# Tuning a helical minibinder against a chorismate mutase domain

A tryptophan, the only one in the target sequence, marked one end of this binding site. From there the site ran along a helix, past a methionine, a histidine and an arginine, to a valine and a loop aspartate. The target was a chorismate mutase domain-containing protein from Haloarculaceae, possibly just one domain of it.

Target sequence: MERNHTKGVDVPPQTDDPTETDLEQVRASIADIDRQITELLETRTKLAKRAGELKLQSDDHDFVDEAQSDRVVERAREYAVDRDVDENVVSAAFRLFVHMGMTAEWRDRTARETTGDAPDRL

Starting binder, 64 residues: SRRNIRLLRAMLRNLRLIKRELQGLVAKFGPDSHIGTAAREIIPATDDDYAETERDLAAEKAAL

Backbone model:
């Protein structure tokens, strides 16, 4: 009855593998972080649109400031260096975030010129 | 307006820099790496946005 000795092979005795359970918990934590990042991106985009409104009210002709956008990205690179994350990946991500903000500003500006509804979500 | 033209030019410049940075990621990590593959997949969208932004800029210039 050597095949019967397999009844001692009821491993794992638990319903979950501890390593698999830890992985599931890490994935849930990452998903929660991703939700928070998305909320922050929405807030950042709203602030970018507000900055665009303020630029329209000013006498300064240089409010679309390419140097300011570069400073935003450089600041993000500096934070990345301090925090053990790849500065080039962070730089690329923040360039995309800057683009997201400028696109929202442009869409908001064009919606006002046409007196239409609020700009579509991007 | 002139402010619209300035915004659109800043958007075009930023899109060129995005593409340059994505190409830099491909070079740093390799075209077949996870990061390199993701970077290569984004480039066509940046090119599409660039073309759309160029059309918007041309329309704004024509409206002067």
């Amino acid at each position: 009855m050597e095949r019967n000795h397999t009844k001692g092979v009821d491993v794992p005795p638990q319903t979950d593998d501890p390593t698999e359970t830890d992985l599931e918990q890490v994935r849930a934590s990452i998903a929660d972080i991703d939700r928070q990042i998305t909320e922050l991106l929405e807030t950042r985009t709203k602030l970018a649109k507000r900055a665009g409104e303020l630029k329209l009210q000013s006498d300064d002709h240089d409010f679309v400031d390419e140097a300011q956008s570069d400073r935003v990205v450089e600041r993000a690179r500096e934070y990345a260096v301090d925090r053990d994350v790849d500065e080039n990946v962070v730089s690329a991500a923040f360039r995309l975030f800057v683009h997201m903000g400028m696109t929202a500003e442009w869409r908001d500006r064009t919606a006002r010129e046409t007196t239409g509804d609020a700009p579509d979500r991007l | 307006s002139r402010r619209n033209i300035r915004l659109l030019r800043a958007m075009l410049r930023n899109l060129r820099l995005i593409k340059r940075e994505l190409q830099g990621l491909v070079a740093k990590f390799g075209p077949d790496s996870h990061i390199g593959t993701a970077a290569r997949e984004i480039i066509p969208a940046t090119d599409d946005d660039y073309a759309e932004t160029e059309r918007d800029l041309a329309a704004e210039k024509a409206a002067l």

Nothing here was measured: the structures were predicted, and every binding outcome was inferred from them.

The binder's first helix made most of the contacts, with support from its second. Each round applied script-chosen substitutions to the parent, meaning the best binder so far.

## Round 1: R13G and F29L

With R13G and F29L, predicted binding was far weaker. Binder Arg13 had formed salt bridges with target Glu66 and Asp70, despite the like charge of target Arg95 nearby, and binder Phe29 had rested against target Asp86. Neither replacement held a steady contact, and binder Lys28 lost its polar bonds. Glycine also tends to destabilize helices, but either substitution could have caused the drop.

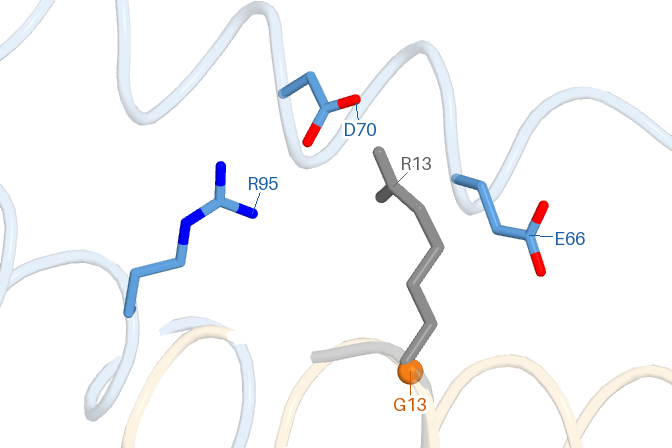
R13G near target Glu66, Asp70 and Arg95, with the old side chain gray, the new one orange and target residues blue. Each close-up shows one of several predicted models, with close polar atoms joined by dashes; the text goes by what most predictions agree on, which may be fewer bonds.

## Round 2: R2Y and K28L

R2Y with K28L was predicted to be harmless but no improvement, so the parent stayed. Binder position 2 had no lasting contact either way. Binder Lys28 had made a salt bridge to target Asp86 and a hydrogen bond to target Asn88, whereas leucine simply leaned on Asn88. Those polar bonds seemed replaceable, perhaps because water competes for them at an interface's edge.

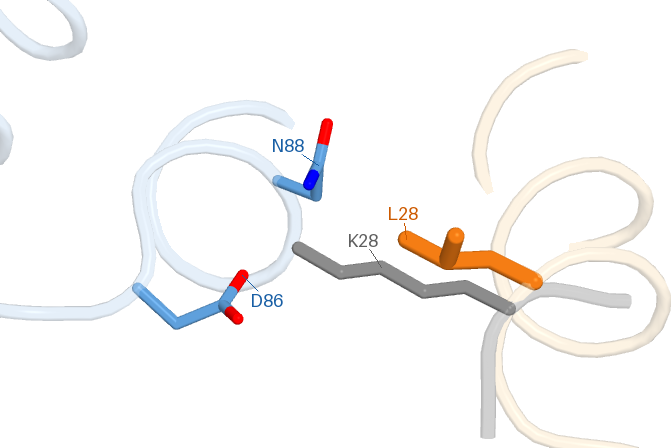
K28L beside target Asp86 and Asn88.

## Round 3: M11R and E21I

The design carrying M11R and E21I ranked far worse. Binder Met11 had lain against target Met102 and Trp106, while binder Glu21 had paired with target Arg77 and Arg95. The variant could not be placed reliably, leaving no new contacts to inspect. Pushing a charge into the greasy methionine and tryptophan patch was a plausible cause, though it was not tested alone.

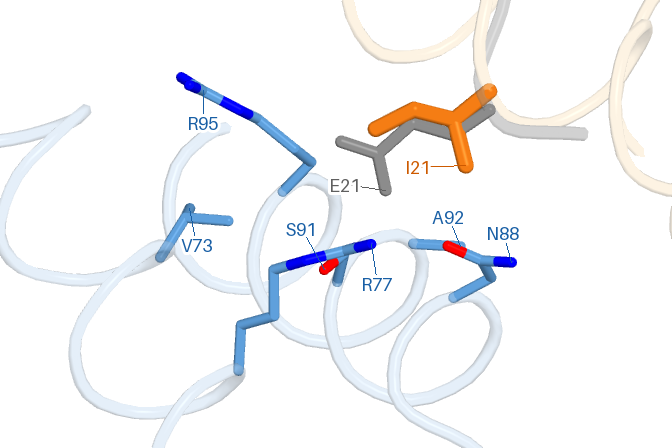
E21I among target Arg77, Ser91, Ala92 and Arg95.

## Round 4: L15H and L25I

L15H and L25I together weakened predicted binding. Binder Leu15 had packed against target His99, which the new histidine only grazed. At binder position 25, isoleucine kept target Val89 but lost Asn88, and Ile35 on the binder's second helix also came off Val89. Moving the side chain's branch toward the backbone may have spoiled the fit despite similar hydrophobicity.

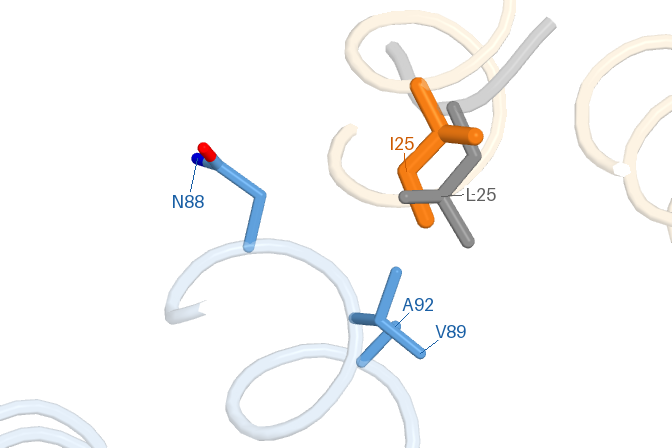
L25I with target Asn88, Val89 and Ala92.

## Round 5: R13G and L15N

Combining R13G with L15N was predicted to be harmful. Glycine again removed the salt bridges to target Glu66 and Asp70, and asparagine scarcely reached target His99. Binder Asn14 picked up a hydrogen bond to that histidine and contact with target Met102, apparently too little compensation for the lost charge pairing and leucine packing.

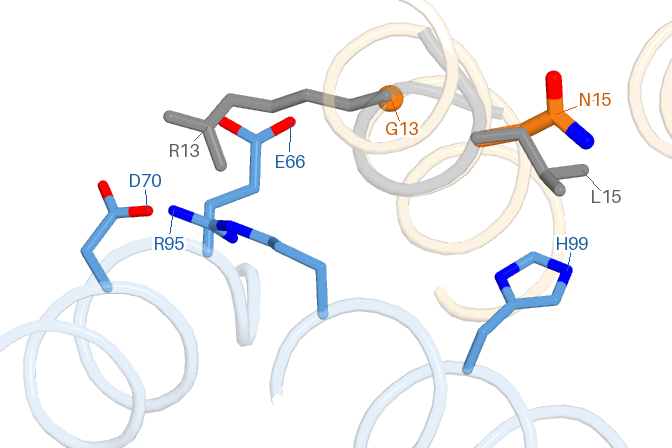
R13G and L15N with target Glu66, Asp70, Arg95 and His99.

## Round 6: L15F and K28R

After L15F and K28R, the design ranked far worse. Phenylalanine still met target His99, but binder Asp49 lost its hydrogen bond to that residue, possibly crowded by the ring. Arginine lay against target Asn88 without reproducing lysine's polar bonds, and binder Phe29 and Ile35 lost their nearby packing. Keeping the charge did not preserve the geometry.

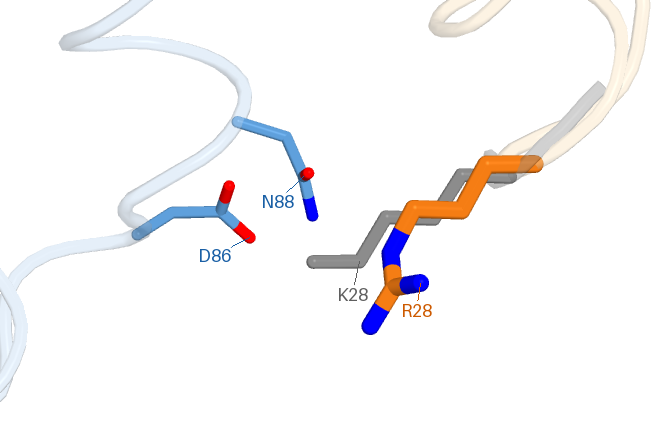
K28R next to target Asp86 and Asn88.

## Round 7: I18D and L25K

I18D plus L25K made predicted binding much weaker. Binder Ile18 had nestled among target Arg95, Leu96 and His99, and binder Leu25 had covered target Asn88 and Val89. No trustworthy arrangement of the complex emerged. Both substitutions put charges where hydrocarbon had packed, and the cost of stripping water from them probably contributed.

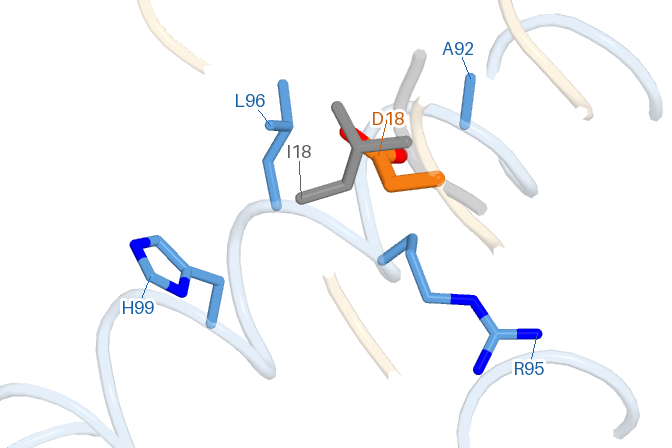
I18D among target Ala92, Arg95, Leu96 and His99.

## Round 8: R9Y

R9Y left predicted binding about the same and was not kept. Arginine and tyrosine alike merely brushed target Glu66. This position on the binder's first helix appeared too peripheral for the exchange of a charge for a ring to matter.

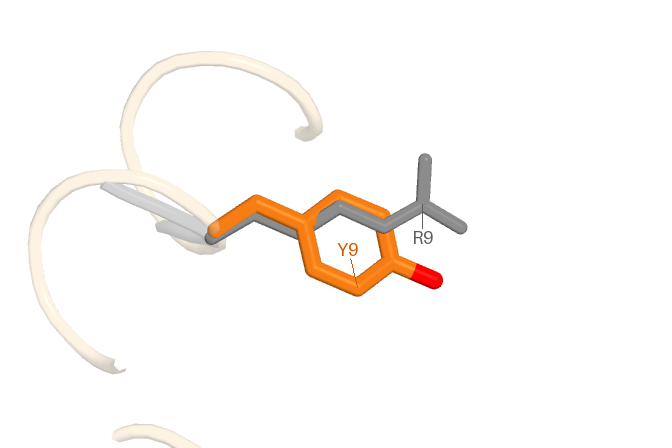
R9Y, with no target residue close enough to be drawn.

## Round 9: L17Y and L25Y

The pair L17Y and L25Y was predicted to be very harmful. Binder Tyr17 retained leucine's contact with target Arg95, but binder Tyr25 only skimmed target Asn88, Val89 and Ala92. Binder Glu21 and Lys28, each about a helical turn from position 25, also lost interactions. That pattern suggested tyrosine was too bulky there, without clearing L17Y of blame.

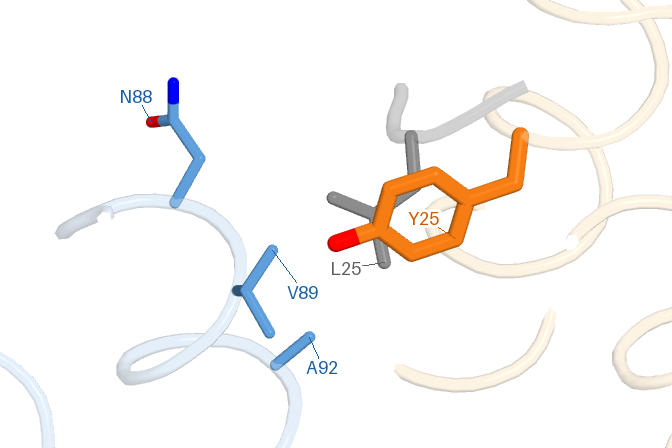
L25Y beside target Asn88, Val89 and Ala92.

## Round 10: I18V

I18V strengthened predicted binding, and this design became the parent. Valine, one carbon smaller, held on to target Arg95 and Leu96 while giving up His99. Binder Asn14 gained contact with target Val98, and binder Glu21 traded its salt bridge to Arg95 for packing. The helix may have settled differently, but the contacts did not clearly explain the gain.

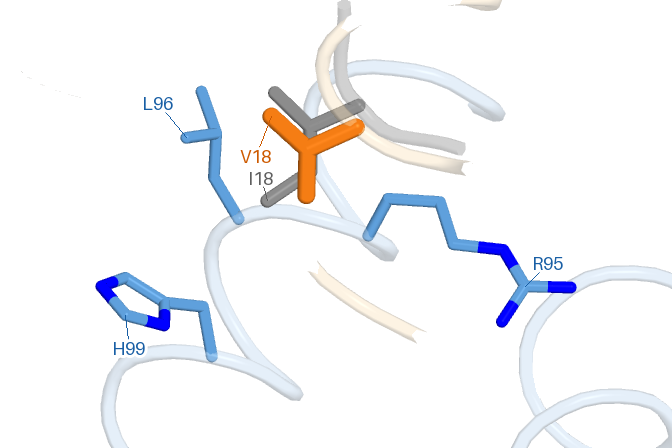
I18V with target Arg95, Leu96 and His99.

## Round 11: N14D and E21P

N14D with E21P ranked far worse than the new parent. Binder Asn14 had hydrogen-bonded to the backbone and side chain of target Arg95 and touched target Val98 and Met102. Aspartate instead made a salt bridge with Arg95 and a hydrogen bond to target Ser69. Proline lost the glutamate's hold on target Ser91, Ala92 and Arg95, and binder Leu25 came away from target Asn88 and Val89. Lacking a backbone amide hydrogen, proline may have distorted the helix.

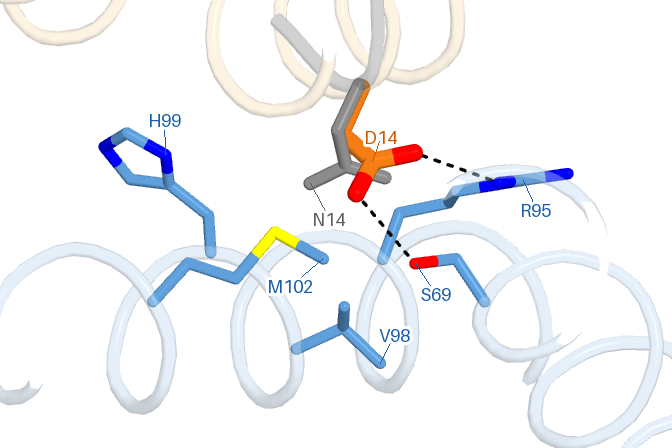
N14D among target Ser69, Arg95, Val98, His99 and Met102.

## Round 12: L7F and V18I

With L7F and V18I, the design ranked about level with the parent, which was retained. Binder Phe7 kept leucine's contacts with target Glu105, Trp106 and Arg109 and added Met102, while binder Ile18 regained target His99. Since V18I undid a substitution predicted to be helpful, the tie hinted that phenylalanine made up the difference.

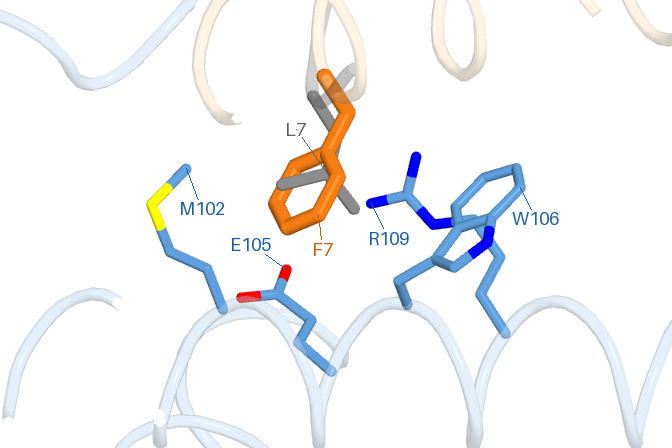
L7F with target Met102, Glu105, Trp106 and Arg109.

## Round 13: L15N and F29H

Under L15N and F29H, predicted binding became much weaker. Binder Asn15 still touched target His99, although binder Asp49 no longer packed there. In this parent, binder Phe29 had covered target Asp86 and Val89, whereas histidine offered only a hydrogen bond to Asp86. Loss of nonpolar surface at either position could have been responsible.

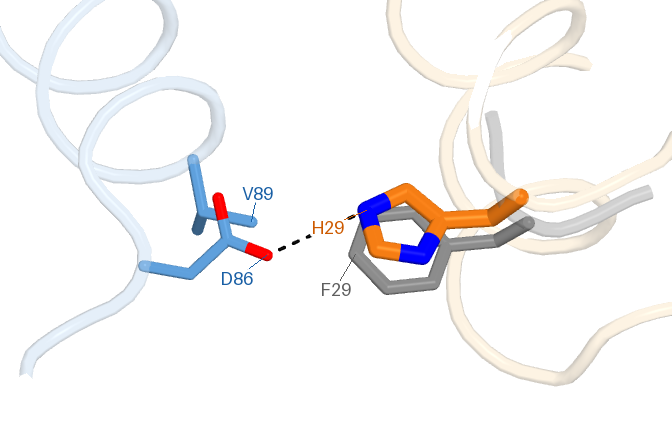
F29H near target Asp86 and Val89.

## Round 14: R3I and A10N

R3I and A10N were jointly predicted to be very harmful. Binder Arg3 had donated hydrogen bonds to the backbone of target Lys55, Leu56 and Ser58, where a helix gives way to a loop. Isoleucine touched Lys55 and Leu56, but its side chain cannot make such bonds. Binder Ala10 had hardly met the target, while asparagine pressed on target Asp65 and Met102. Lost hydrogen bonding, crowding or both may have mattered.

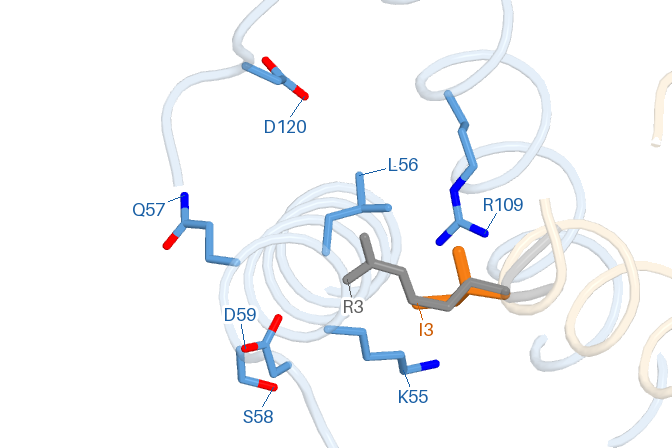
R3I near target Lys55, Leu56, Ser58 and Arg109.

## Round 15: F29I

F29I alone ranked far worse. Isoleucine kept no stable contact where phenylalanine had spanned target Asp86 and Val89. Binder Lys28 also lost its salt bridge, and binder Leu25 lost target Ala92. Hydrophobicity was apparently not enough here. A need for a large, flat, nonpolar ring would also fit the earlier leucine and histidine variants.

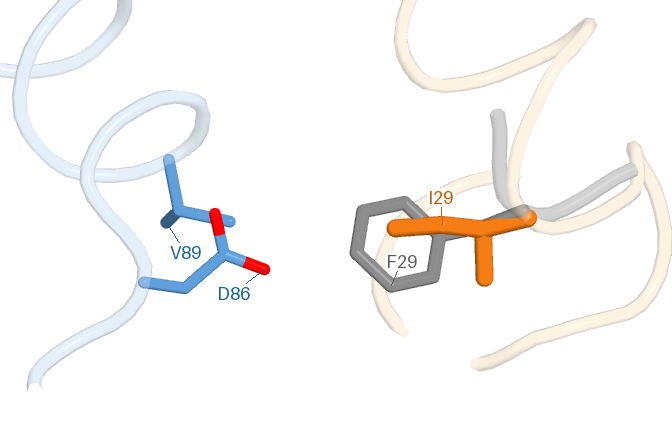
F29I beside target Asp86 and Val89.

## Round 16: E21M and T46I

E21M and T46I gave stronger predicted binding, and both were carried forward. Methionine gave up glutamate's hydrogen bond to target Ser91 but still lay across Ser91, Ala92 and Arg95. The parent's glutamate had no salt bridge, so a flexible neutral chain may have filled that space at a lower desolvation cost. On the binder's second helix, Thr46 had made no steady contact and isoleucine lightly touched target Leu96. Neither substitution could be credited separately.

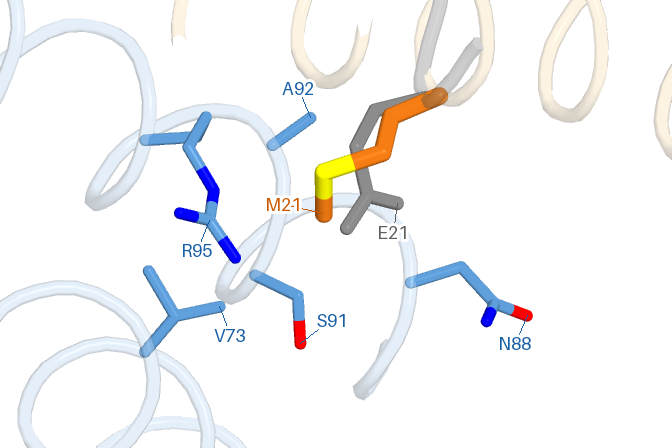
E21M among target Val73, Asn88, Ser91, Ala92 and Arg95.

## Round 17: R13N and L15T

The variant with R13N and L15T ranked worse than its parent. Binder Asn13 still touched target Glu66 but could not form arginine's salt bridges to Glu66 and Asp70. Binder Thr15 replaced leucine's packing against target His99 with a hydrogen bond. Small polar residues seemed a poor exchange, and binder Lys28, Phe29 and Ile35 lost contacts too.

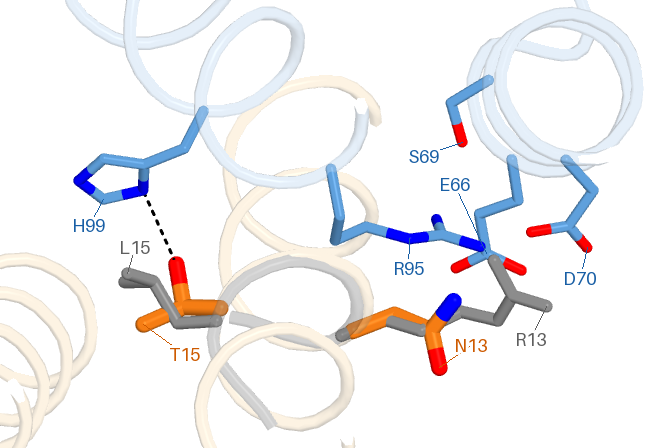
R13N and L15T with target Glu66, Asp70, Arg95 and His99.

## Round 18: L7F and V18I

L7F and V18I, now applied to the parent with Met21 and Ile46, were predicted to be helpful and were kept. Binder Leu7 had contacted target Glu105 and Trp106, and phenylalanine extended this to Asp65, Met102 and Arg109. Binder Ile18 recovered target His99, while binder Arg3 and Asp56 lost some contacts. The same pair had tied in round 12, so its value appeared to depend on the surrounding sequence, perhaps because positions 18 and 21 both met target Arg95.

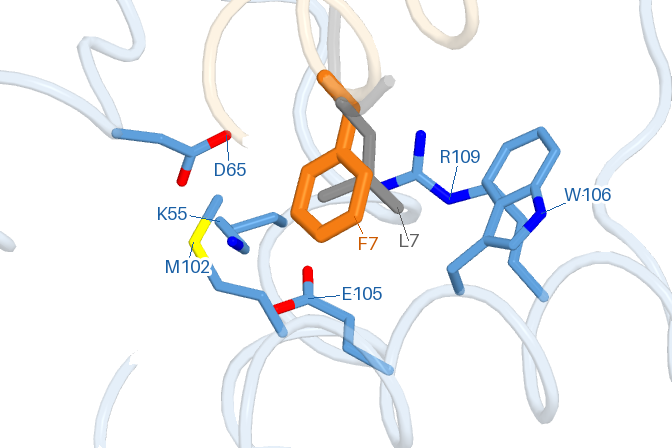
L7F among target Asp65, Met102, Glu105, Trp106 and Arg109.

## What this target wants from a binder

The best design came from round 18 and ranked far better than the start, with a confidently predicted interface. It carried L7F, E21M and T46I, position 18 having returned to isoleucine.

Final binder: SRRNIRFLRAMLRNLRLIKRMLQGLVAKFGPDSHIGTAAREIIPAIDDDYAETERDLAAEKAAL

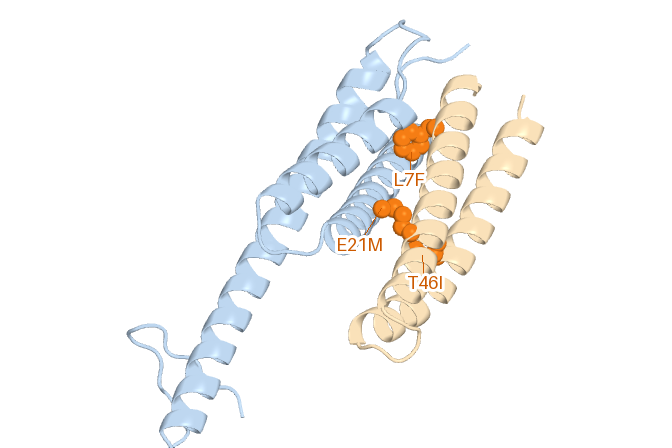
The final complex, with the target pale blue, the binder pale orange and side chains that differ from the start as orange spheres.

The predictions favored a nonpolar stripe along the binder's first helix. Binder Phe7 and Met11 covered target Met102 and Trp106, binder Leu15 met target His99, and isoleucine or valine at binder position 18 sat against target Arg95 and Leu96. Farther along, binder Met21 lay over target Ser91 and Ala92, with binder Leu25 and Phe29 around target Val89. The case for the Phe29 ring was especially direct, whereas most other preferences came from paired substitutions.

Among polar residues, the better-ranked binders kept Arg3 for the backbone near target Ser58, Arg13 for target Glu66 and Asp70, and Asn14 for target Arg95. Binder positions 2 and 9 tolerated tyrosine, and position 28 tolerated leucine.

The predictions disfavored designs with charges at binder positions 11, 18 or 25, glycine or proline within the contact helix, or any tested replacement for Leu15, Leu25 or Phe29. Even other hydrophobic residues fared poorly at those last three positions, suggesting that shape mattered along with greasiness.